Biochemist: The binder covers a patch of a mycobacterial monooxygenase where strands lie beside helices. Here are the two chains.

Target: MSEPIVFINVFELAADKVDAFLAGWRKRAEFMAAQPGFVSFRIHRAVVPGARFQLVNVATWESIEALTTATGDDRFQAMIRDAAAEFDAIAYPAVYEVALEV

Starting binder, an 86-residue miniprotein: GEEDEEYLLAVLEKLLKMDPESAIEYLRRLIRESPDRRRKYLLLNLYLQLLSQSGSSPDQVRRALERYLSRLRQYLRRQRRRRDGQ

Co-folded model of the target and the binder:
């Protein structure tokens, strides 16, 4: 039985590169939204320009297998490599489980 | 529990002997083959971490894995001290 999984990716990059990063992000997001098992995502931008982490993406996938397959896709990986090199961005991706809910 | 952390330790030690691309493929296979959801979660986090490093030099990837390995070893040492009568 598969259970939904929460994927969070935190991005460290220069504040003045955020708009361009987000423009490129749209293509990656469209690719991922088309993959089997995708549920949703929301990318959040920092309010404070001096913040170390300028972007946080929170996504939900139907299963571990769906996320593993999608993130390991060569096309997606090529997009990530191009973005990392272009924007000097550092990503901190991980999966999380609910620890508390009110 | 602790058996899952010992498993993760063994996986990390093996990954340090591989180039990054081989390590990613090995993790993908382990995730697919593991029958246990908790182990899949642990492996998936390693997999995602390595995927995020795919443009880094092999030395940078190795250092990141070594730091994680060091933290995990420290965690396991603390857990054993608690059980041994601390």
């Amino acid at each position: 039985m598969s259970e939904p999984i929460v994927f969070i990716n935190v991005f460290e990059l220069a504040a003045d590169k955020v708009d361009a990063f987000l423009a490129g992000w749209r293509k990656r997001a469209e690719f991922m939204a088309a993959q089997p098992g995708f549920v949703s995502f929301r990318i959040h931008r920092a309010v404070v320009p001096g913040a170390r982490f300028q972007l946080v993406n929170v996504a939900t996938w139907e299963s571990i297998e769906a996320l593993t397959t999608a993130t390991g896709d060569d096309r997606f990986q090529a997009m990530i490599r191009d973005a990392a090199a272009e924007f000097d961005a550092i990503a901190y991706p991980a999966v999380y489980e609910v620890a508390l809910e009110v | 529990g602790e058996e899952d952390e010992e498993y993760l330790l063994a996986v990390l030690e093996k990954l340090l002997k591989m180039d990054p691309e081989s390590a990613i493929e090995y993790l993908r296979r382990l995730i697919r083959e593991s029958p246990d959801r908790r182990r899949k979660y642990l492996l998936l986090n390693l997999y995602l971490q390595l995927l995020s490093q795919s443009g880094s030099s092999p030395d940078q990837v190795r250092r990141a894995l070594e730091r994680y390995l060091s933290r995990l070893r420290q965690y396991l040492r603390r857990q054993r001290r608690r059980r041994d009568g601390q």

How do they meet?

Structural biologist: Mainly through the binder's third helix, which lies across the target's strand residues I5, F7 and P93 to V95 and its helical residues I64, T68, T71 and Q77. All structures and binding outcomes here are computed, not measured. Each trial mutates the best binder so far, the parent sequence.

Biochemist: The first trial is N45S. In the third helix, N45 rests against the target's A94 and hydrogen bonds to the backbone of V95. Does the mutation disrupt association?

Structural biologist: Yes, association is predicted to weaken. Serine keeps the hydrogen bond but loses A94, so it may be too small to pack here.

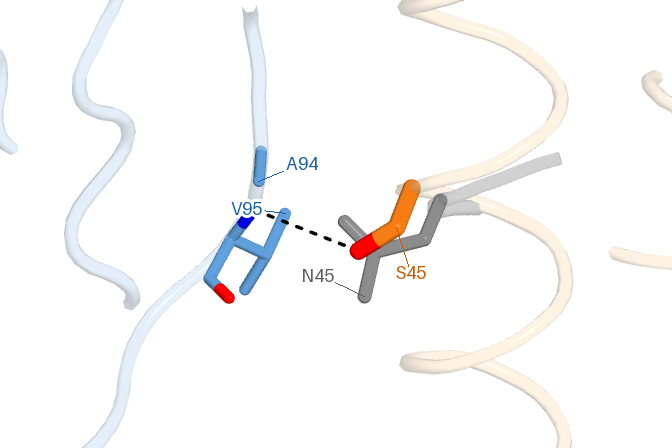
N45S near the target's A94 and V95, with the old side chain gray, the new one orange and target residues blue. Here and below, any dashes link polar atoms that lie close in one sampled model; a bond that most other predictions lack is treated as absent in the text.

Biochemist: How would you classify N45T, which replaces that same asparagine beside A94 and V95?

Structural biologist: Neutral in the prediction, so the parent sequence keeps asparagine. Threonine retains both the hydrogen bond and the A94 contact, its extra methyl group plausibly supplying what serine lacks.

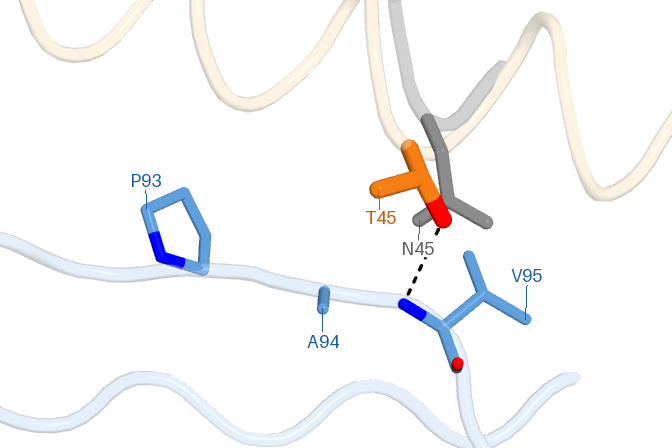
N45T beside the target's P93, A94 and V95.

Biochemist: Next are Y41N and L51I, in the same helix. Y41 lies against the target's I5, I64 and V95, and L51 against T71 and Q77. Would the pair tighten or loosen the grip?

Structural biologist: Loosen it, as modelled. Asparagine only grazes I64 and V95, and isoleucine keeps T71 without Q77. Lost packing is the likely cost, though either mutation could be responsible.

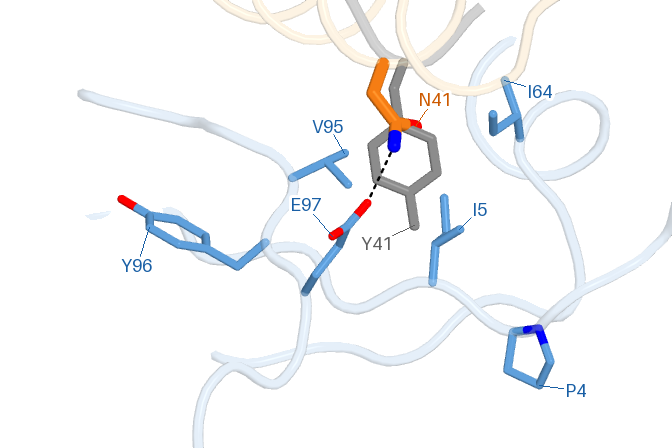
Y41N with the target's I5, I64 and V95.

Biochemist: Do L44W and N45L hurt or help? L44 sits on the target's I64 and V95, next to N45 and its backbone hydrogen bond.

Structural biologist: They hurt predicted binding badly, and the binder has no reliable placement on the target. Tryptophan may be too large, and leucine's side chain cannot hydrogen bond, but without a trustworthy structure these are guesses.

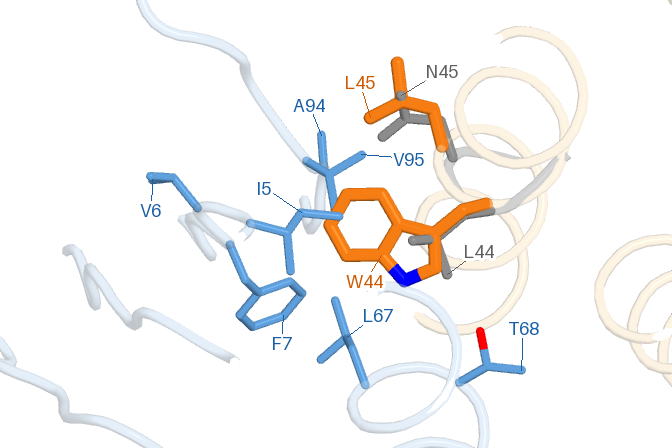
L44W and N45L laid onto the earlier design's pose, near the target's I5, F7, L67, A94 and V95.

Biochemist: Now E21P and S54L. E21, in the second helix, has no consistent target contact. S54, in the loop after the third helix, just brushes the target's Q77 and R81. Is association disrupted?

Structural biologist: No, it is predicted to improve, and both mutations enter the parent sequence. L54 nestles against Q77, I80 and R81, probably covering the isoleucine and the nonpolar stems of the other two. P21 makes no steady contact, which points toward leucine, but the proline could act through the fold. Neighboring contacts shift too, with the binder's R28 reaching the target's G72.

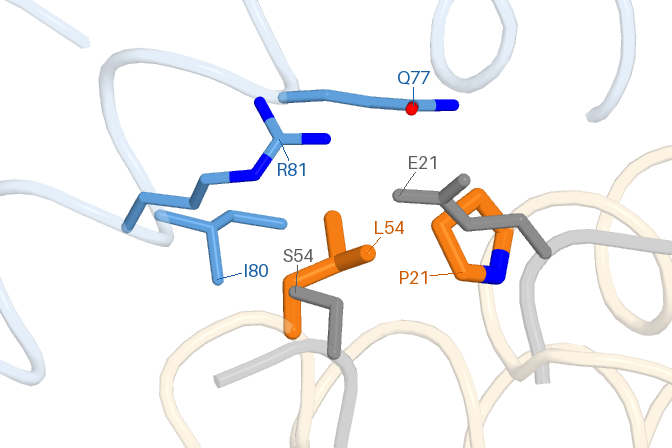
S54L, made together with E21P, by the target's Q77, I80 and R81.

Biochemist: Classify Y47M with L54K. In the new parent sequence, third-helix Y47 packs against the target's T71 and hydrogen bonds to it, while L54 covers Q77, I80 and R81.

Structural biologist: Strongly affinity-reducing, by prediction. Methionine touches T68 instead of T71, and lysine leaves the leucine's patch for a salt bridge with the target's D88. That charge pair apparently cannot make up for what the two positions give up.

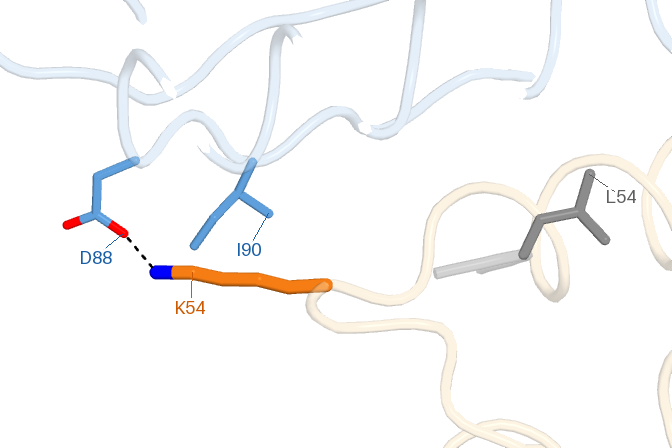
L54K near the target's D88 and I90, with the old binder laid onto the new pose.

Biochemist: L51 now lies among the target's T71, F76, Q77 and I80. Would L51H tighten or loosen the grip?

Structural biologist: The expected grip is much looser. Histidine packs and hydrogen bonds with Q77 but loses the other three, and the binder's second helix loses contacts with the target's T68 and G72. A polar ring seems a poor fit for this largely hydrophobic spot.

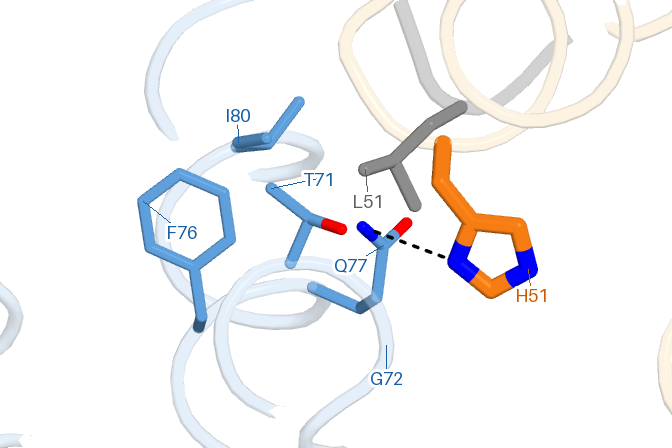
L51H among the target's T71, F76, Q77 and I80.

Biochemist: Say whether Y47Q and L54Y hurt or help. They replace the tyrosine on the target's T71 and the leucine on Q77, I80 and R81.

Structural biologist: They hurt computed binding severely. Glutamine still hydrogen bonds to T71 but no longer packs against it, and Y54 keeps only R81. Both positions shed packing, and this trial alone cannot divide the blame.

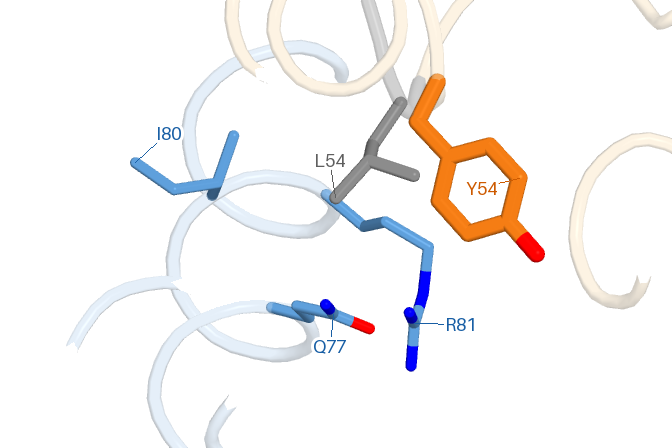
L54Y, made together with Y47Q, beside the target's Q77, I80 and R81.

Biochemist: What about R37F and Y41W? Early in the third helix, R37 packs and forms a salt bridge with the target's E3, and Y41 touches I5 and I64. Do they disrupt association?

Structural biologist: Yes, the prediction is weaker association. F37 turns to I64, while W41 touches I5 and V95. The lost salt bridge may matter, or the larger ring at 41 may fit less well.

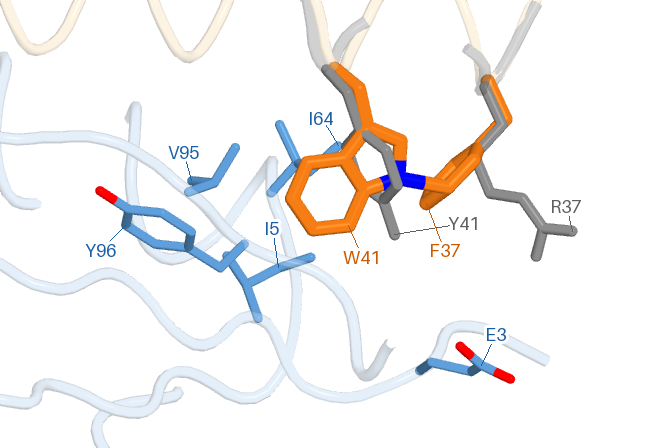
R37F and Y41W near the target's E3, I5, I64 and V95.

Biochemist: How do you classify R28I with L48I? R28, in the second helix, leans on the target's G72, and L48, in the third, on F7 and P93.

Structural biologist: Affinity-reducing, as computed. I28 has no lasting target contact, while I48 keeps both partners. Arginine's longer reach may be missed, but isoleucine's different shape at 48 could also contribute.

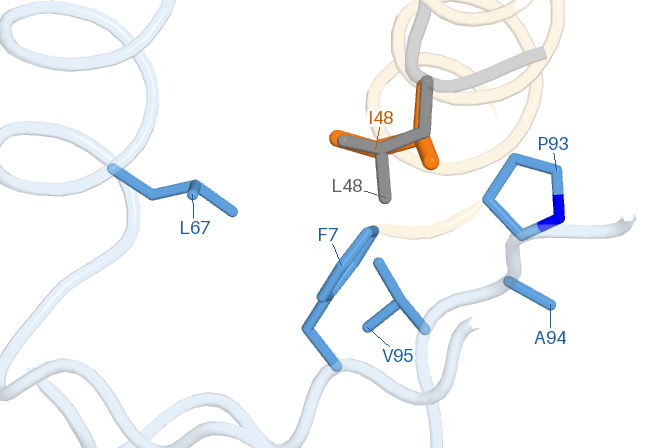
L48I, made together with R28I, near the target's F7 and P93.

Biochemist: L44 now contacts the target's I5, I64, L67 and V95. Would L44I tighten or loosen the grip?

Structural biologist: Loosen it, in the prediction. Isoleucine keeps I64 and V95 but misses I5 and L67. It is as large and as hydrophobic as leucine, so shape is the likely issue: branching nearer the backbone seems to fill this pocket less well.

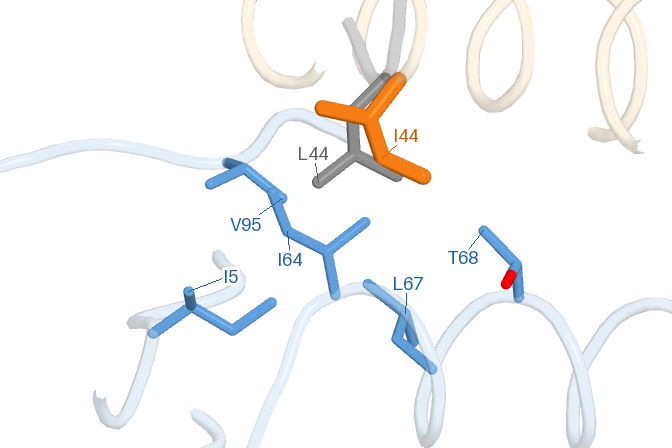
L44I among the target's I5, I64, L67 and V95.

Biochemist: Do K40V and L48W hurt or help? K40, in the third helix, rests on the target's I64, and L48 on F7 and P93.

Structural biologist: They greatly hurt predicted binding. Valine loses I64. Tryptophan keeps F7 and P93 and adds L67, V95 and a hydrogen bond to T71, yet the binder's R28, I31 and L44 each lose a contact. The big ring may displace its neighbors, although K40V could share the blame.

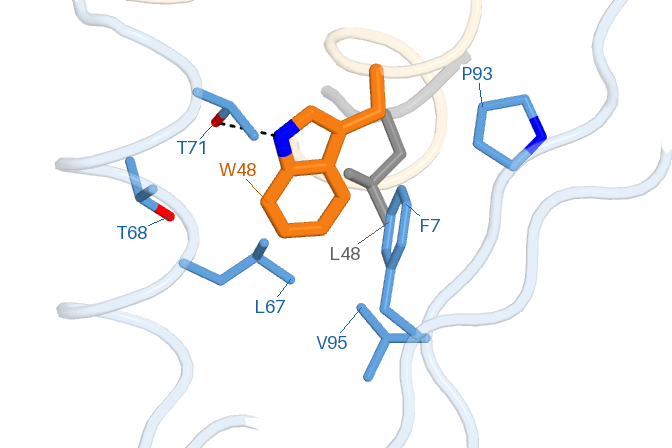
L48W, made together with K40V, amid the target's F7, L67, T71, P93 and V95.

Biochemist: Take N45S with Y47F. N45 now both packs and hydrogen bonds with the target's V95, as Y47 does with T71. Is association disrupted?

Structural biologist: Yes, sharply, in the model. Serine scarcely meets V95, and phenylalanine shifts to T68 and G72, so both hydrogen bonds go. N45S alone cost less in the starting binder, which hints that the tyrosine hydroxyl matters too.

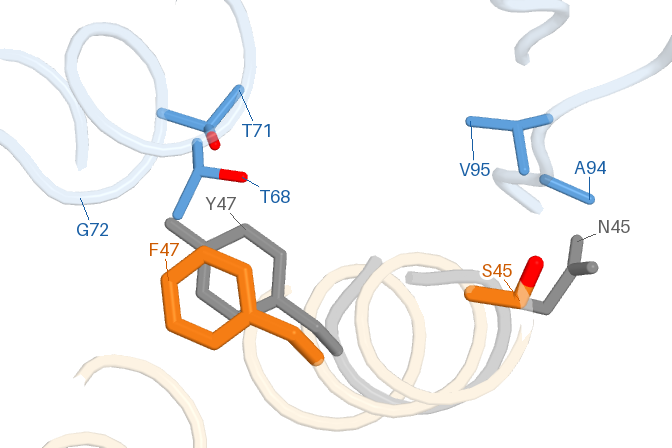
N45S and Y47F with the target's T68, T71, G72, A94 and V95.

Biochemist: Classify L54Y on its own, replacing the leucine on the target's Q77, I80 and R81.

Structural biologist: Predicted to be affinity-reducing. Tyrosine only skims R81, suggesting that a flat ring cannot settle where leucine does. The loss is smaller than with Y47Q included, so that mutation probably carried its own cost.

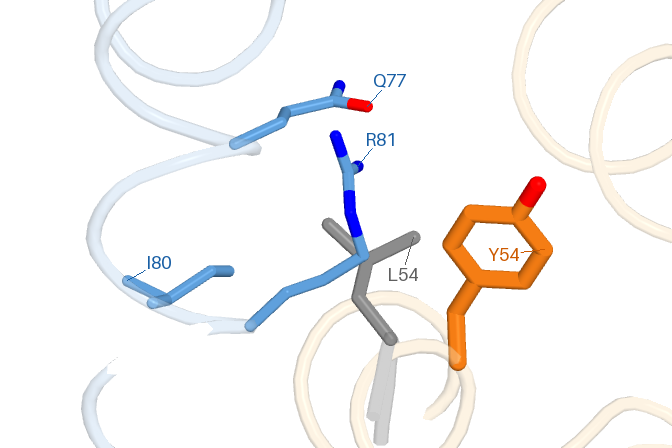
L54Y beside the target's Q77, I80 and R81.

Biochemist: Would L54W, at that same three-residue patch, tighten or loosen the grip?

Structural biologist: It is expected to loosen it. Tryptophan packs against R81 alone, and the binder's L51 loses the target's Q77. Like tyrosine, it misses I80, so a good fit probably matters more than a large surface.

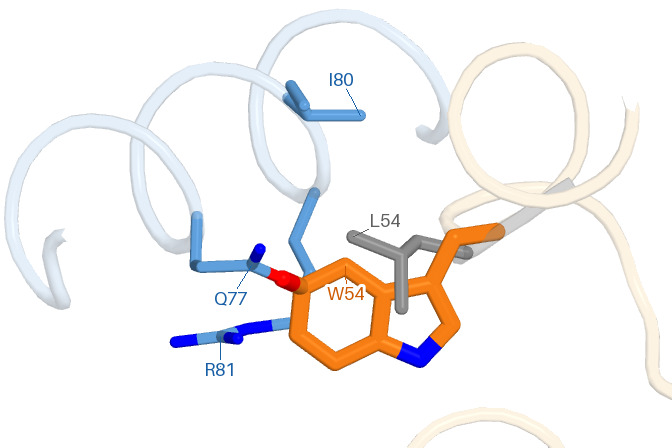
L54W beside the target's Q77, I80 and R81.

Biochemist: S56, in the same loop, has no stable contact with the target. Does S56K hurt or help?

Structural biologist: It helps predicted binding and joins the parent sequence. K56 hydrogen bonds to the backbone of the target's A89. Lysine's length probably lets it reach a partner that serine cannot.

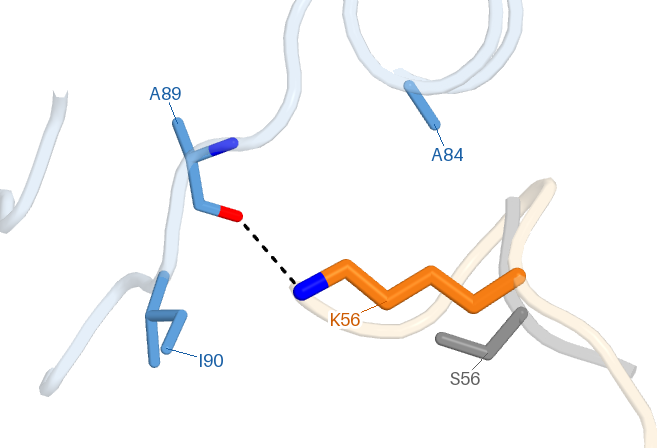
S56K near the target's A84, A89 and I90.

Biochemist: Which design comes out best overall?

Structural biologist: The one carrying E21P, S54L and S56K. It is predicted to bind far better than the starting binder, with a confidently modelled interface.

Its sequence is: GEEDEEYLLAVLEKLLKMDPPSAIEYLRRLIRESPDRRRKYLLLNLYLQLLSQLGKSPDQVRRALERYLSRLRQYLRRQRRRRDGQ

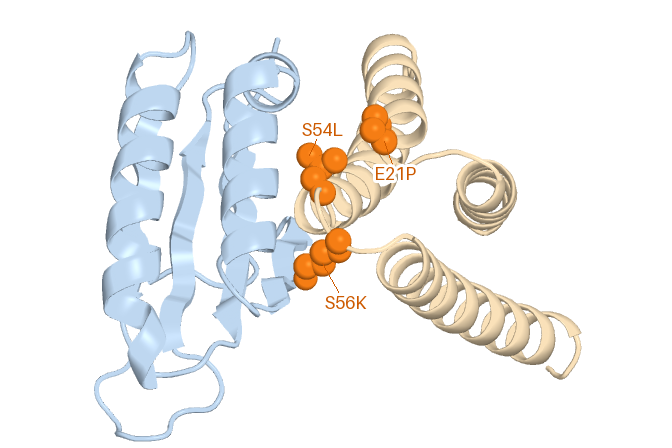
The final complex, with the target pale blue, the binder pale orange and side chains that differ from the start as orange spheres.

Biochemist: So what does this target want from a binder?

Structural biologist: The predictions favor a helix with well-fitted leucines: binder position 44 against the target's L67 and V95, 48 against F7 and P93, and 51 against T71 and Q77. In the following loop, they favor leucine at 54 on Q77, I80 and R81, and lysine at 56 reaching the A89 backbone.

Position 45 does best with a side chain that both packs and hydrogen bonds to the V95 backbone, either asparagine or, in the starting binder, threonine. Tyrosine looks suitable at 41, over I5 and I64, and at 47, on T71. R28, R37 and K40 also seem worth keeping, although these five were only changed in pairs.

The predictions argue against isoleucine at 44, serine at 45, histidine at 51 and aromatic rings at 54, and less directly against tryptophan at 44 or 48. A new hydrogen bond or salt bridge appears to pay only when the existing packing survives.